# Tuning a minibinder against ribonuclease VapC

The target is ribonuclease VapC from Alphaproteobacteria: MTAVLDASAALAVIFGEPGEARVRRAMNAGAAMSTVNLAEVVARLARIGRSRDEIARVRESLMAGLAFIDVDESVAVEAGLAIVVTRDHGLSLGDRICLMLAKARGVPVLTADGGMAAVADGLGVTVELIR

The starting minibinder is: NSSSSAANDGGIGYDTPEYKEAMNELKSLKLDIMSFIIIHGSNEELVKHFDLTKAVVYDKEVGYTKLRKAISKAKKFLKRITQ

A model of the two together, with the target as the first chain:
């Protein structure tokens, strides 16, 4: 595993957005995403009216290079504590879980969200903007 | 290359950079078909090409020649549907 993706990075691949090539390279090397961030991706696809079958094809396509990681107690606690660093940067619980999963695994986060990059040093996590 | 493959496909075994690059290219084309499905909605032809490409990606015994053929087929399909 070489990186953790947030929802924005996964969506860049799904929708062919700027930065997708960097995310595809990480997936080819073996990447991960929390199941909470997977829920965010699925919610976005459901909101635009994609069917369960279409969403299942997205999941299967991503599984070739992306491990979906359940959130354990340690990551959950760290994500909660991270609020003291992230509170002024507009980051969701899903964003904090993504960051703390990456920290626990010693790998960078890939994201399109500048707010994640802004908190990287304060959390001791490497964050790479894909665009 | 002879140490890595039960089916040596023109001297290109599973552990070679050429094979890995081809597999990554095919995976990328599969993602392109999936992206098209998500952006424009599914239809029978899109699902067929997605499923055919997926079957090759997950075939543990697929050789380099079959990978290149699947790549060519996926590229031709994508070119046709994207103008």
């Amino acid at each position: 595993m070489t990186a953790v993706l947030d929802a924005s990075a996964a969506l860049a691949v799904i929708f062919g957005e700027p930065g997708e090539a960097r995310v595809r390279r990480a997936m080819n090397a073996g990447a991960a995403m929390s199941t909470v961030n997977l829920a965010e991706v699925v919610a976005r696809l459901a909101r635009i009216g994609r069917s369960r079958d279409e969403i299942a094809r997205v999941r299967e396509s991503l599984m070739a290079g992306l491990a979906f990681i359940d959130v354990d107690e340690s990551v959950a606690v760290e994500a909660g504590l991270a609020i003291v660093v992230t509170r002024d940067h507009g980051l969701s619980l899903g964003d904090r879980i993504c960051l703390m999963l990456a920290k626990a695994r010693g790998v960078p986060v890939l994201t399109a969200d500048g707010g994640m990059a802004a908190v990287a040093d304060g959390l001791g996590v490497t964050v790479e903007l894909i665009r | 290359n002879s140490s890595s493959s039960a089916a040596n496909d023109g001297g290109i075994g599973y552990d070679t950079p050429e094979y890995k690059e081809a597999m990554n290219e095919l995976k990328s084309l599969k993602l392109d078909i999936m992206s098209f499905i998500i952006i424009h909605g599914s239809n029978e032809e899109l699902v067929k090409h997605f499923d055919l490409t997926k079957a090759v990606v997950y075939d543990k015994e697929v050789g380099y020649t079959k990978l290149r053929k699947a790549i060519s087929k996926a590229k031709k399909f994508l070119k046709r549907i994207t103008q």

Every structure and binding outcome here comes from computational prediction, and none has been measured.

## Helix 1 and helix 2 side chains

Problem: Is predicted binding to the target diminished in the L31K mutant?

Solution: Yes, sharply. Leu31, on binder helix 1, rests against the target's Val13, Arg24 and Ser61. With lysine there, no reliable pose emerges. The likely trouble is a positive charge pushed into a partly greasy site beside an arginine. The starting design remains the parent sequence.

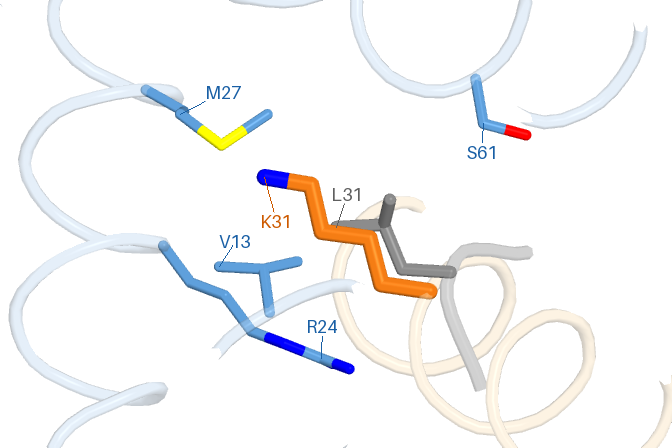
L31K laid onto the parent's pose near target Val13, Arg24, Met27 and Ser61, with the old side chain gray, the new one orange and target residues blue. In every panel, a dashed line is a polar contact in that particular model; the discussion ignores those that don't recur across predictions.

Problem: Would Y58F be considered an affinity-maturing change?

Solution: No, predicted affinity stays flat, and the mutation is not kept. Tyr58, on binder helix 2, hydrogen-bonds to the backbone of target Glu60. Phenylalanine lacks the hydroxyl and makes no consistent contact, while binder Lys30 and Ile38 each lose a contact. The hydrogen bond appears dispensable here.

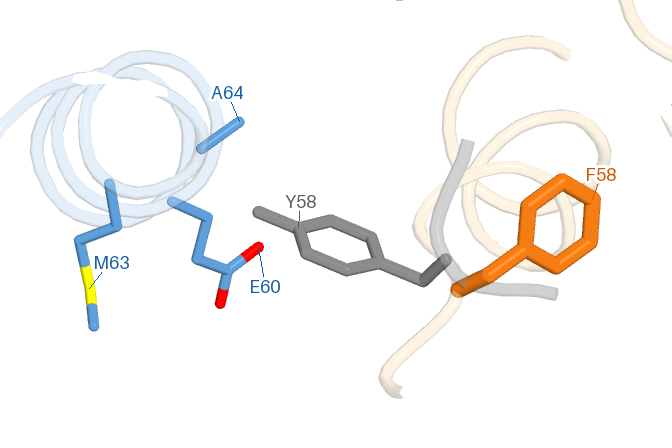
Y58F beside target Glu60, Met63 and Ala64.

Problem: Quick sanity check on D32S/Y58F: gain, loss, or wash?

Solution: A large predicted loss, with no dependable pose. Asp32, on binder helix 1, forms a salt bridge with target Arg24 that serine cannot replace. Y58F was harmless alone, so suspicion falls on D32S, though the combination could be responsible. Neither is kept.

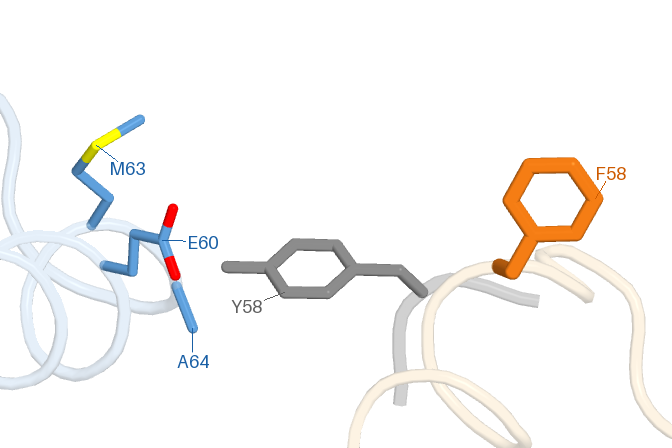
Y58F from the double mutant, laid onto the parent's pose near target Glu60, Met63 and Ala64.

## The loop and the helices around it

Problem: Should I prioritize G41K when choosing which binders to make?

Solution: No, deprioritize it; predicted binding falls steeply. Gly41, in the binder's loop, only grazes target Arg50 and Glu54, yet the lysine mutant cannot be placed with confidence. So little contact does not explain the result. Perhaps the loop needs a backbone shape that glycine adopts most easily.

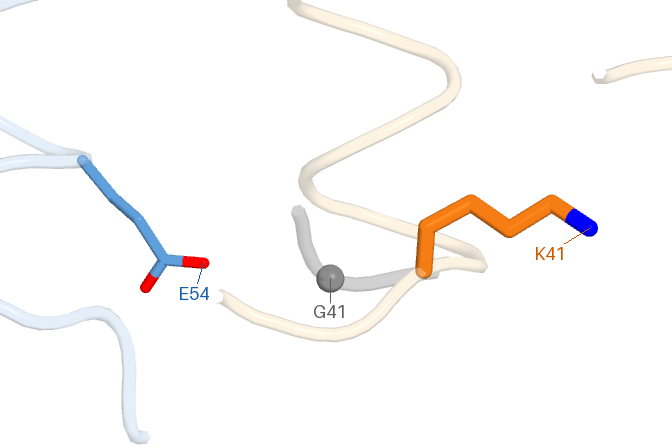
G41K beside target Glu54.

Problem: I need a binder at least as good as the parent sequence. Does S42G clear that bar?

Solution: No, it is predicted to fall short. Binder Ser42, also in the loop, lies against target Glu54 and makes both backbone and side-chain hydrogen bonds to it. The glycine mutant has no convincing pose, plausibly because it loses the hydroxyl and loosens the loop. Serine stays.

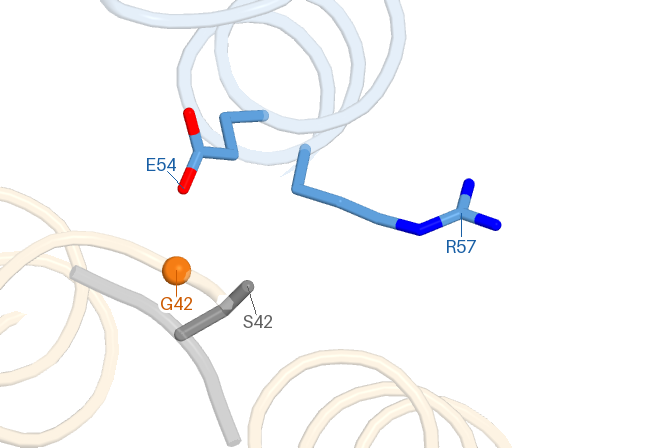
S42G near target Glu54 and Arg57.

Problem: Is modelled binding diminished in the L31G/F50M mutant?

Solution: Yes, greatly, and no trustworthy pose remains. Glycine removes the binder side chain that meets target Val13, Arg24 and Ser61. On binder helix 2, methionine replaces the Phe50 ring that lies against target Arg57. Either mutation could hurt, and both are dropped.

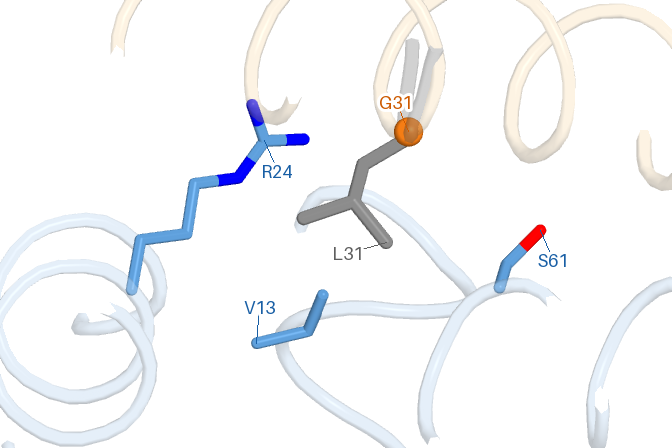
L31G laid onto the parent's pose near target Val13, Arg24 and Ser61.

Problem: Would Y58A count as affinity maturation?

Solution: No, computed affinity is about the same, so the binder keeps Tyr58. Alanine gives up the hydrogen bond to the backbone of target Glu60 and finds no lasting contact. Together with Y58F, this suggests that the starting design needs neither the hydroxyl nor the ring.

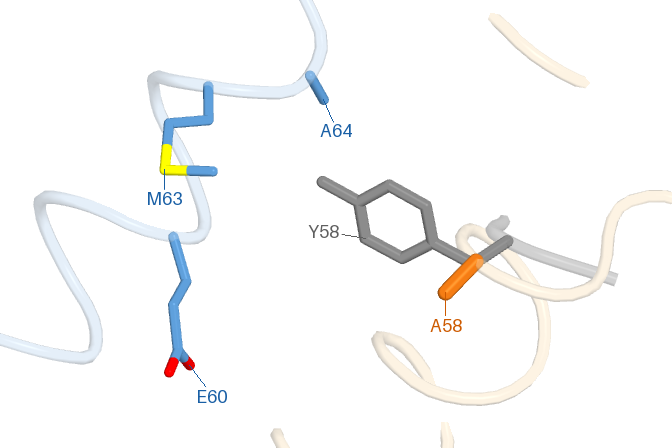
Y58A beside target Glu60, Met63 and Ala64.

## Polar and nonpolar contacts along the helices

Problem: Quick check on S35V: gain, loss, or wash?

Solution: A heavy predicted loss, so it is discarded. Ser35, on binder helix 1, hydrogen-bonds to the backbone of target Ile14, and the valine mutant finds no reliable pose. Valine has no hydroxyl to offer, and its branched side chain may crowd a spot so near the target's backbone.

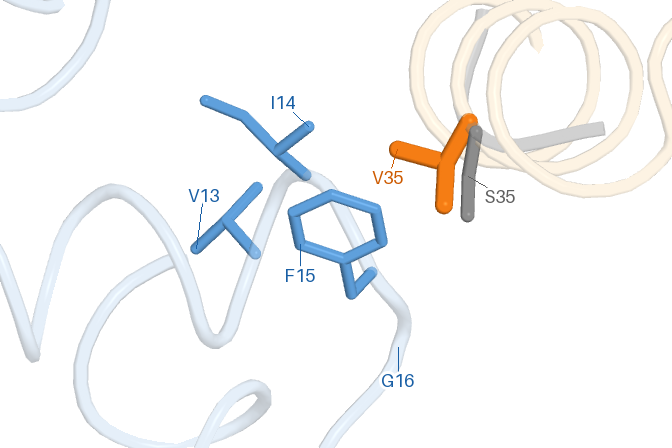
S35V laid onto the parent's pose near target Val13, Ile14, Phe15 and Gly16.

Problem: Should I put D32Q high on the list of binders to make?

Solution: No, move it down; predicted binding falls a long way. Glutamine is polar but uncharged, so it cannot reproduce the salt bridge from binder Asp32 to target Arg24, and the pose becomes uncertain. The starting design seems to lean on that charge pair.

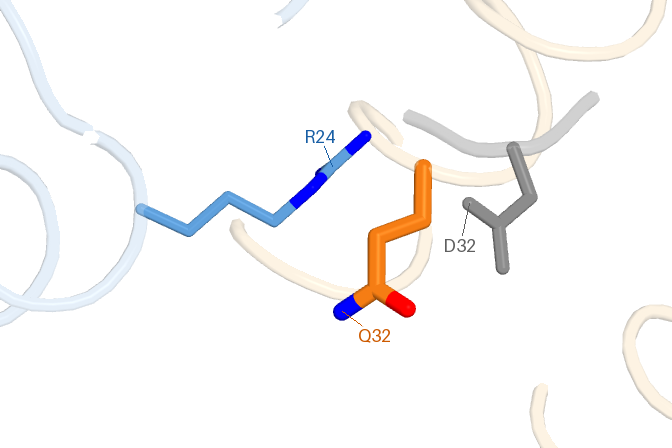
D32Q beside target Arg24.

Problem: I need to at least match the parent sequence. Does K30L/F50Y clear that bar?

Solution: Yes, and it is predicted to surpass it by a wide margin. Binder Tyr50 still lies against target Arg57, as phenylalanine did, and adds hydrogen bonds to that residue's backbone and to target Glu60. Leu30, on binder helix 1, keeps lysine's contact with target Ser61.

Elsewhere, binder Lys27 gains a hydrogen bond to the backbone of target Ala64, and binder Leu31 now also reaches target Met27 and Leu62. Binder Ile39 loses its hydrogen bond to target Arg50, and binder Ser42 eases away from target Glu54. The new hydroxyl is an appealing explanation, but neither mutation is tested alone. This mutant becomes the parent sequence.

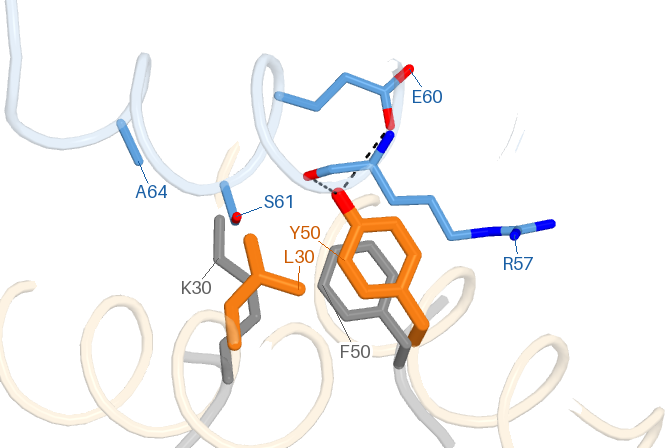
F50Y and K30L with target Arg57, Glu60, Ser61 and Ala64.

Problem: Is predicted binding diminished in the N24T/L31M mutant?

Solution: Yes, diminished, and the parent sequence stands. On binder helix 1, Thr24 touches target Asn28 just as asparagine did. Binder Met31 keeps target Arg24, Met27 and Ser61 but loses Val13 and Leu62. That thinner hydrophobic contact is a plausible cause, although the two mutations are not separated.

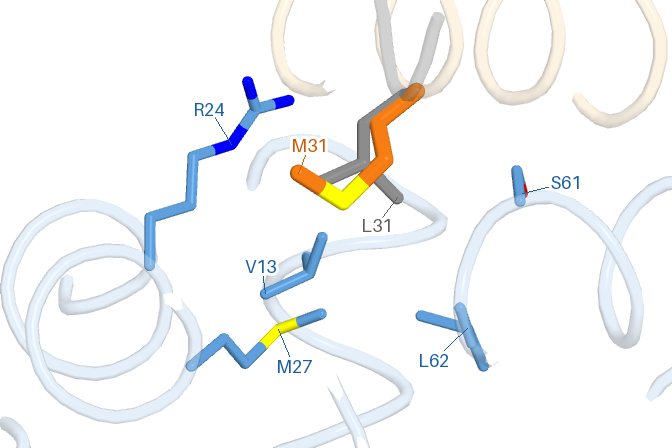
L31M among target Val13, Arg24, Met27, Ser61 and Leu62.

## The stretch from target Glu54 to Met63

Problem: Would L30R/S42W be considered an affinity-maturing change?

Solution: No, it badly erodes predicted affinity and leaves no credible pose. Arginine puts a charge where binder Leu30 meets target Ser61. Tryptophan puts a bulky ring into the binder's loop, where Ser42 now only brushes target Glu54. The blame cannot be divided, and neither is kept.

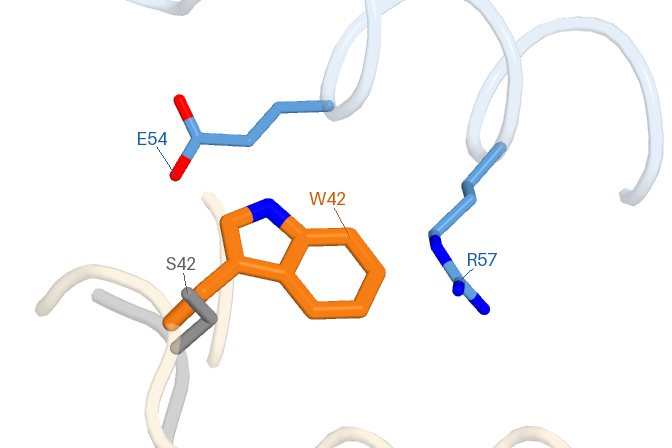
S42W near target Glu54 and Arg57.

Problem: Quick sanity check on S42G/V57K: gain, loss, or wash?

Solution: A large predicted loss. On binder helix 2, Val57 hardly reaches target Ala64, whereas Lys57 contacts target Glu60 and Met63 and forms a salt bridge with the glutamate. Binder Gly42, like serine, only skims target Glu54.

Meanwhile, binder Tyr50 settles against target Glu60 but loses its hydrogen bond to the backbone of target Arg57. Binder Leu30 and Leu31 lose target Ser61 and Leu62, respectively. S42G already hurt the starting design, so lysine may not be the culprit, but a new salt bridge evidently guarantees nothing. Both are dropped.

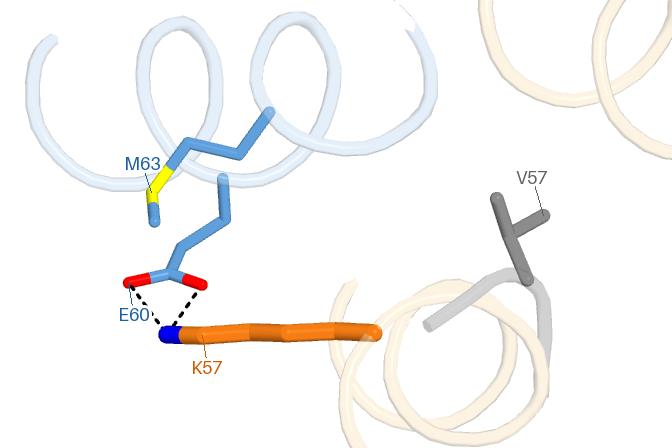
V57K near target Glu60 and Met63, with the old binder laid onto the new pose.

## Around target Arg24 and Asn28

Problem: Should I prioritize D32W?

Solution: No, deprioritize it; predicted binding falls. Binder Trp32 lies against target Arg24, replacing the aspartate's salt bridge with a packing contact. The lost charge, the added bulk or both could be responsible.

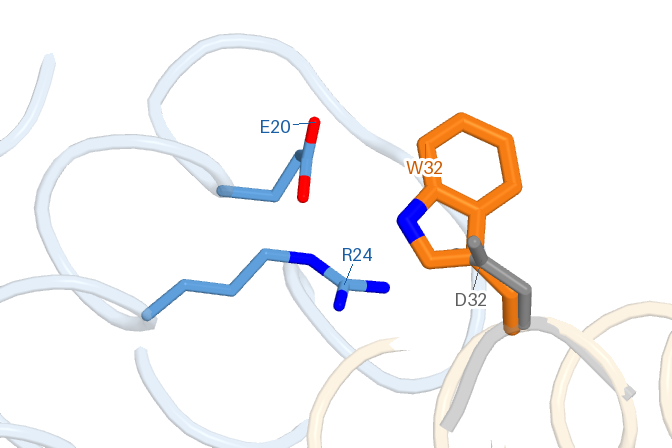
D32W near target Glu20 and Arg24.

Problem: I need a binder at least as good as the parent sequence. Does D32S alone clear that bar?

Solution: Yes, it is predicted to match it, though it is not adopted. Binder Ser32 scarcely touches target Arg24, so this parent seems able to spare the salt bridge, and tryptophan's problem was more likely bulk. D32Q and D32S/Y58F fared far worse on the starting design, perhaps because K30L/F50Y supplies support that it lacked.

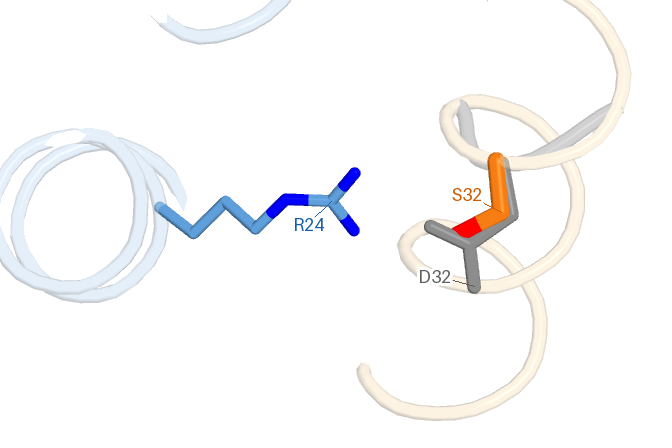
D32S beside target Arg24.

Problem: Is computed binding diminished in the N24K mutant?

Solution: No, it is essentially unchanged, and the binder keeps Asn24. Lysine touches target Asn28 just as asparagine and threonine do. The position looks tolerant, which points more toward L31M as the source of the loss in N24T/L31M.

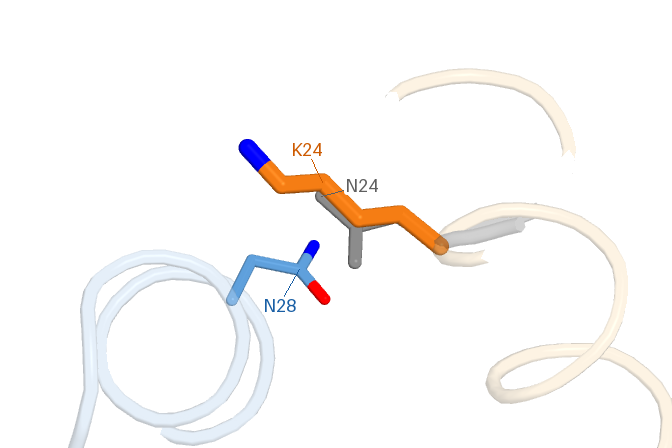
N24K beside target Asn28.

## The hydrophobic face and its edges

Problem: Would I38W/Y58E be considered affinity-maturing?

Solution: No, it severely erodes predicted affinity. Ile38, on binder helix 1, sits among target Ile14, Phe15, Arg50, Glu54 and Val58, with a backbone hydrogen bond to Arg50. Tryptophan keeps all of this and adds target Leu45 and Ile48. Binder Tyr58, which in this parent rests on target Ala64 and hydrogen-bonds to the backbones of Glu60 and Ala64, becomes a glutamate with no stable contact.

Binder Met34 gains target Arg57, but binder Asn24 loses target Asn28, and binder Leu31 loses target Arg24 and Leu62. The large ring may shift helix 1, or the new charge may be repelled by target Glu60. Neither mutation is isolated, and neither is kept.

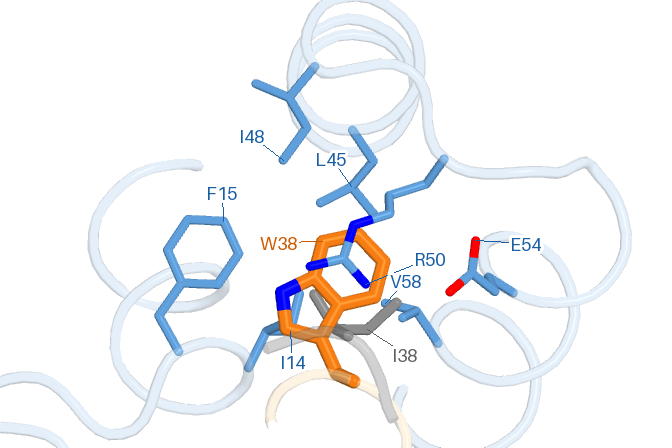
I38W among target Ile14, Phe15, Leu45, Ile48, Arg50, Glu54 and Val58.

Problem: Quick check on I37G: gain, loss, or wash?

Solution: A predicted gain, making this the new parent sequence. Ile37, on binder helix 1, only grazes target Glu54 and Arg57, and glycine grazes just Glu54. Binder Ser42 gains a hydrogen bond to target Arg57, and binder Tyr50 gains one to the backbone of target Ser61, while binder Val47 loses contact with Arg57. Glycine usually destabilizes a helix, but here the freed space may let the arginine and its neighbors settle more favorably.

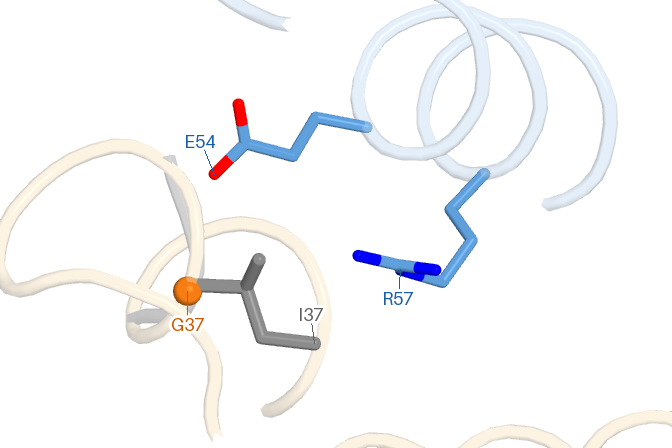
I37G near target Glu54 and Arg57.

Problem: Should I prioritize L31I when choosing which binders to make?

Solution: No particular reason; predicted binding is about the same, and leucine stays. Binder Ile31 holds target Val13, Arg24 and Ser61 while letting go of Met27 and Leu62. Those last two contacts seem optional. Target Val13, which methionine lost, may matter more.

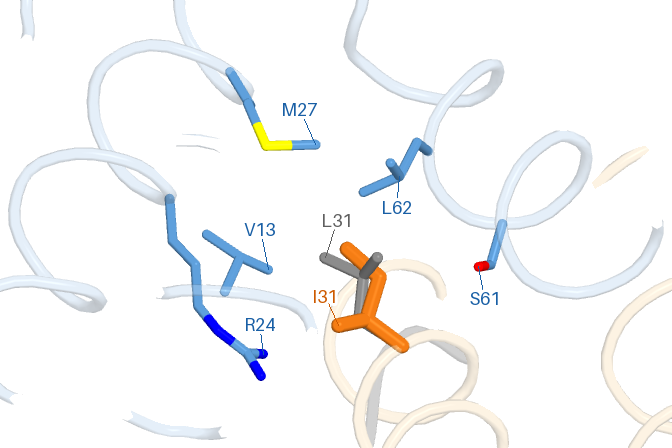
L31I among target Val13, Arg24, Met27, Ser61 and Leu62.

## What VapC wants from a binder

The best design carries K30L/I37G/F50Y. It has a confidently modelled interface and is predicted to bind far better than the start.

Its sequence is: NSSSSAANDGGIGYDTPEYKEAMNELKSLLLDIMSFGIIHGSNEELVKHYDLTKAVVYDKEVGYTKLRKAISKAKKFLKRITQ

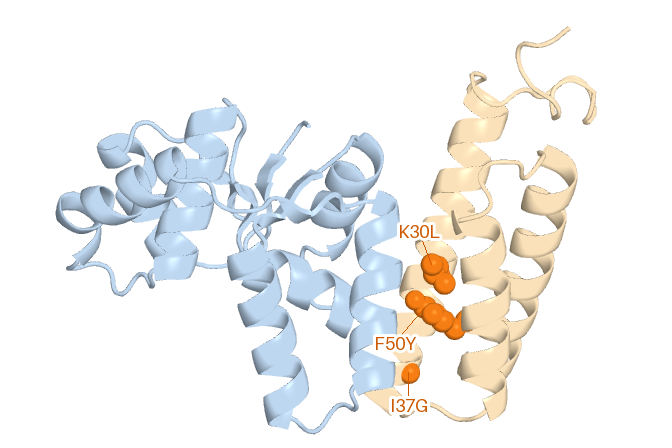
The whole final complex, with the target pale blue, the binder pale orange and the side chains that differ from the start as orange spheres.

On binder helix 1, the predictions favor a branched hydrophobic residue at position 31, leucine or isoleucine, against target Val13, Arg24 and Ser61. They favor a small hydrogen-bonding serine at 35, facing the backbone of target Ile14, and glycine over isoleucine at 37. Binder Met34, Ile38 and Ile39 together cover the target's hydrophobic Ile14, Phe15 and Val58, although none is mutated alone. Aspartate at binder position 32 is the safest partner for target Arg24, with serine tolerated once K30L/F50Y is present.

On binder helix 2, the predictions favor Tyr50, whose ring and hydroxyl engage target Arg57, Glu60 and Ser61, in company with Leu30 on helix 1. The untested binder Lys54 adds a salt bridge to target Glu60. In the binder's loop, Gly41 and Ser42 are best left alone. Binder position 24 looks permissive, as does 58 in the starting design.

The predictions disfavor lysine at binder positions 31 and 41, valine at 35, glycine at 42, and glutamine or tryptophan at 32. They also caution against judging a mutant by its new contacts: Trp38 and Lys57 each reach more of the target, yet both belong to mutants that lose contacts elsewhere and are predicted to bind far worse.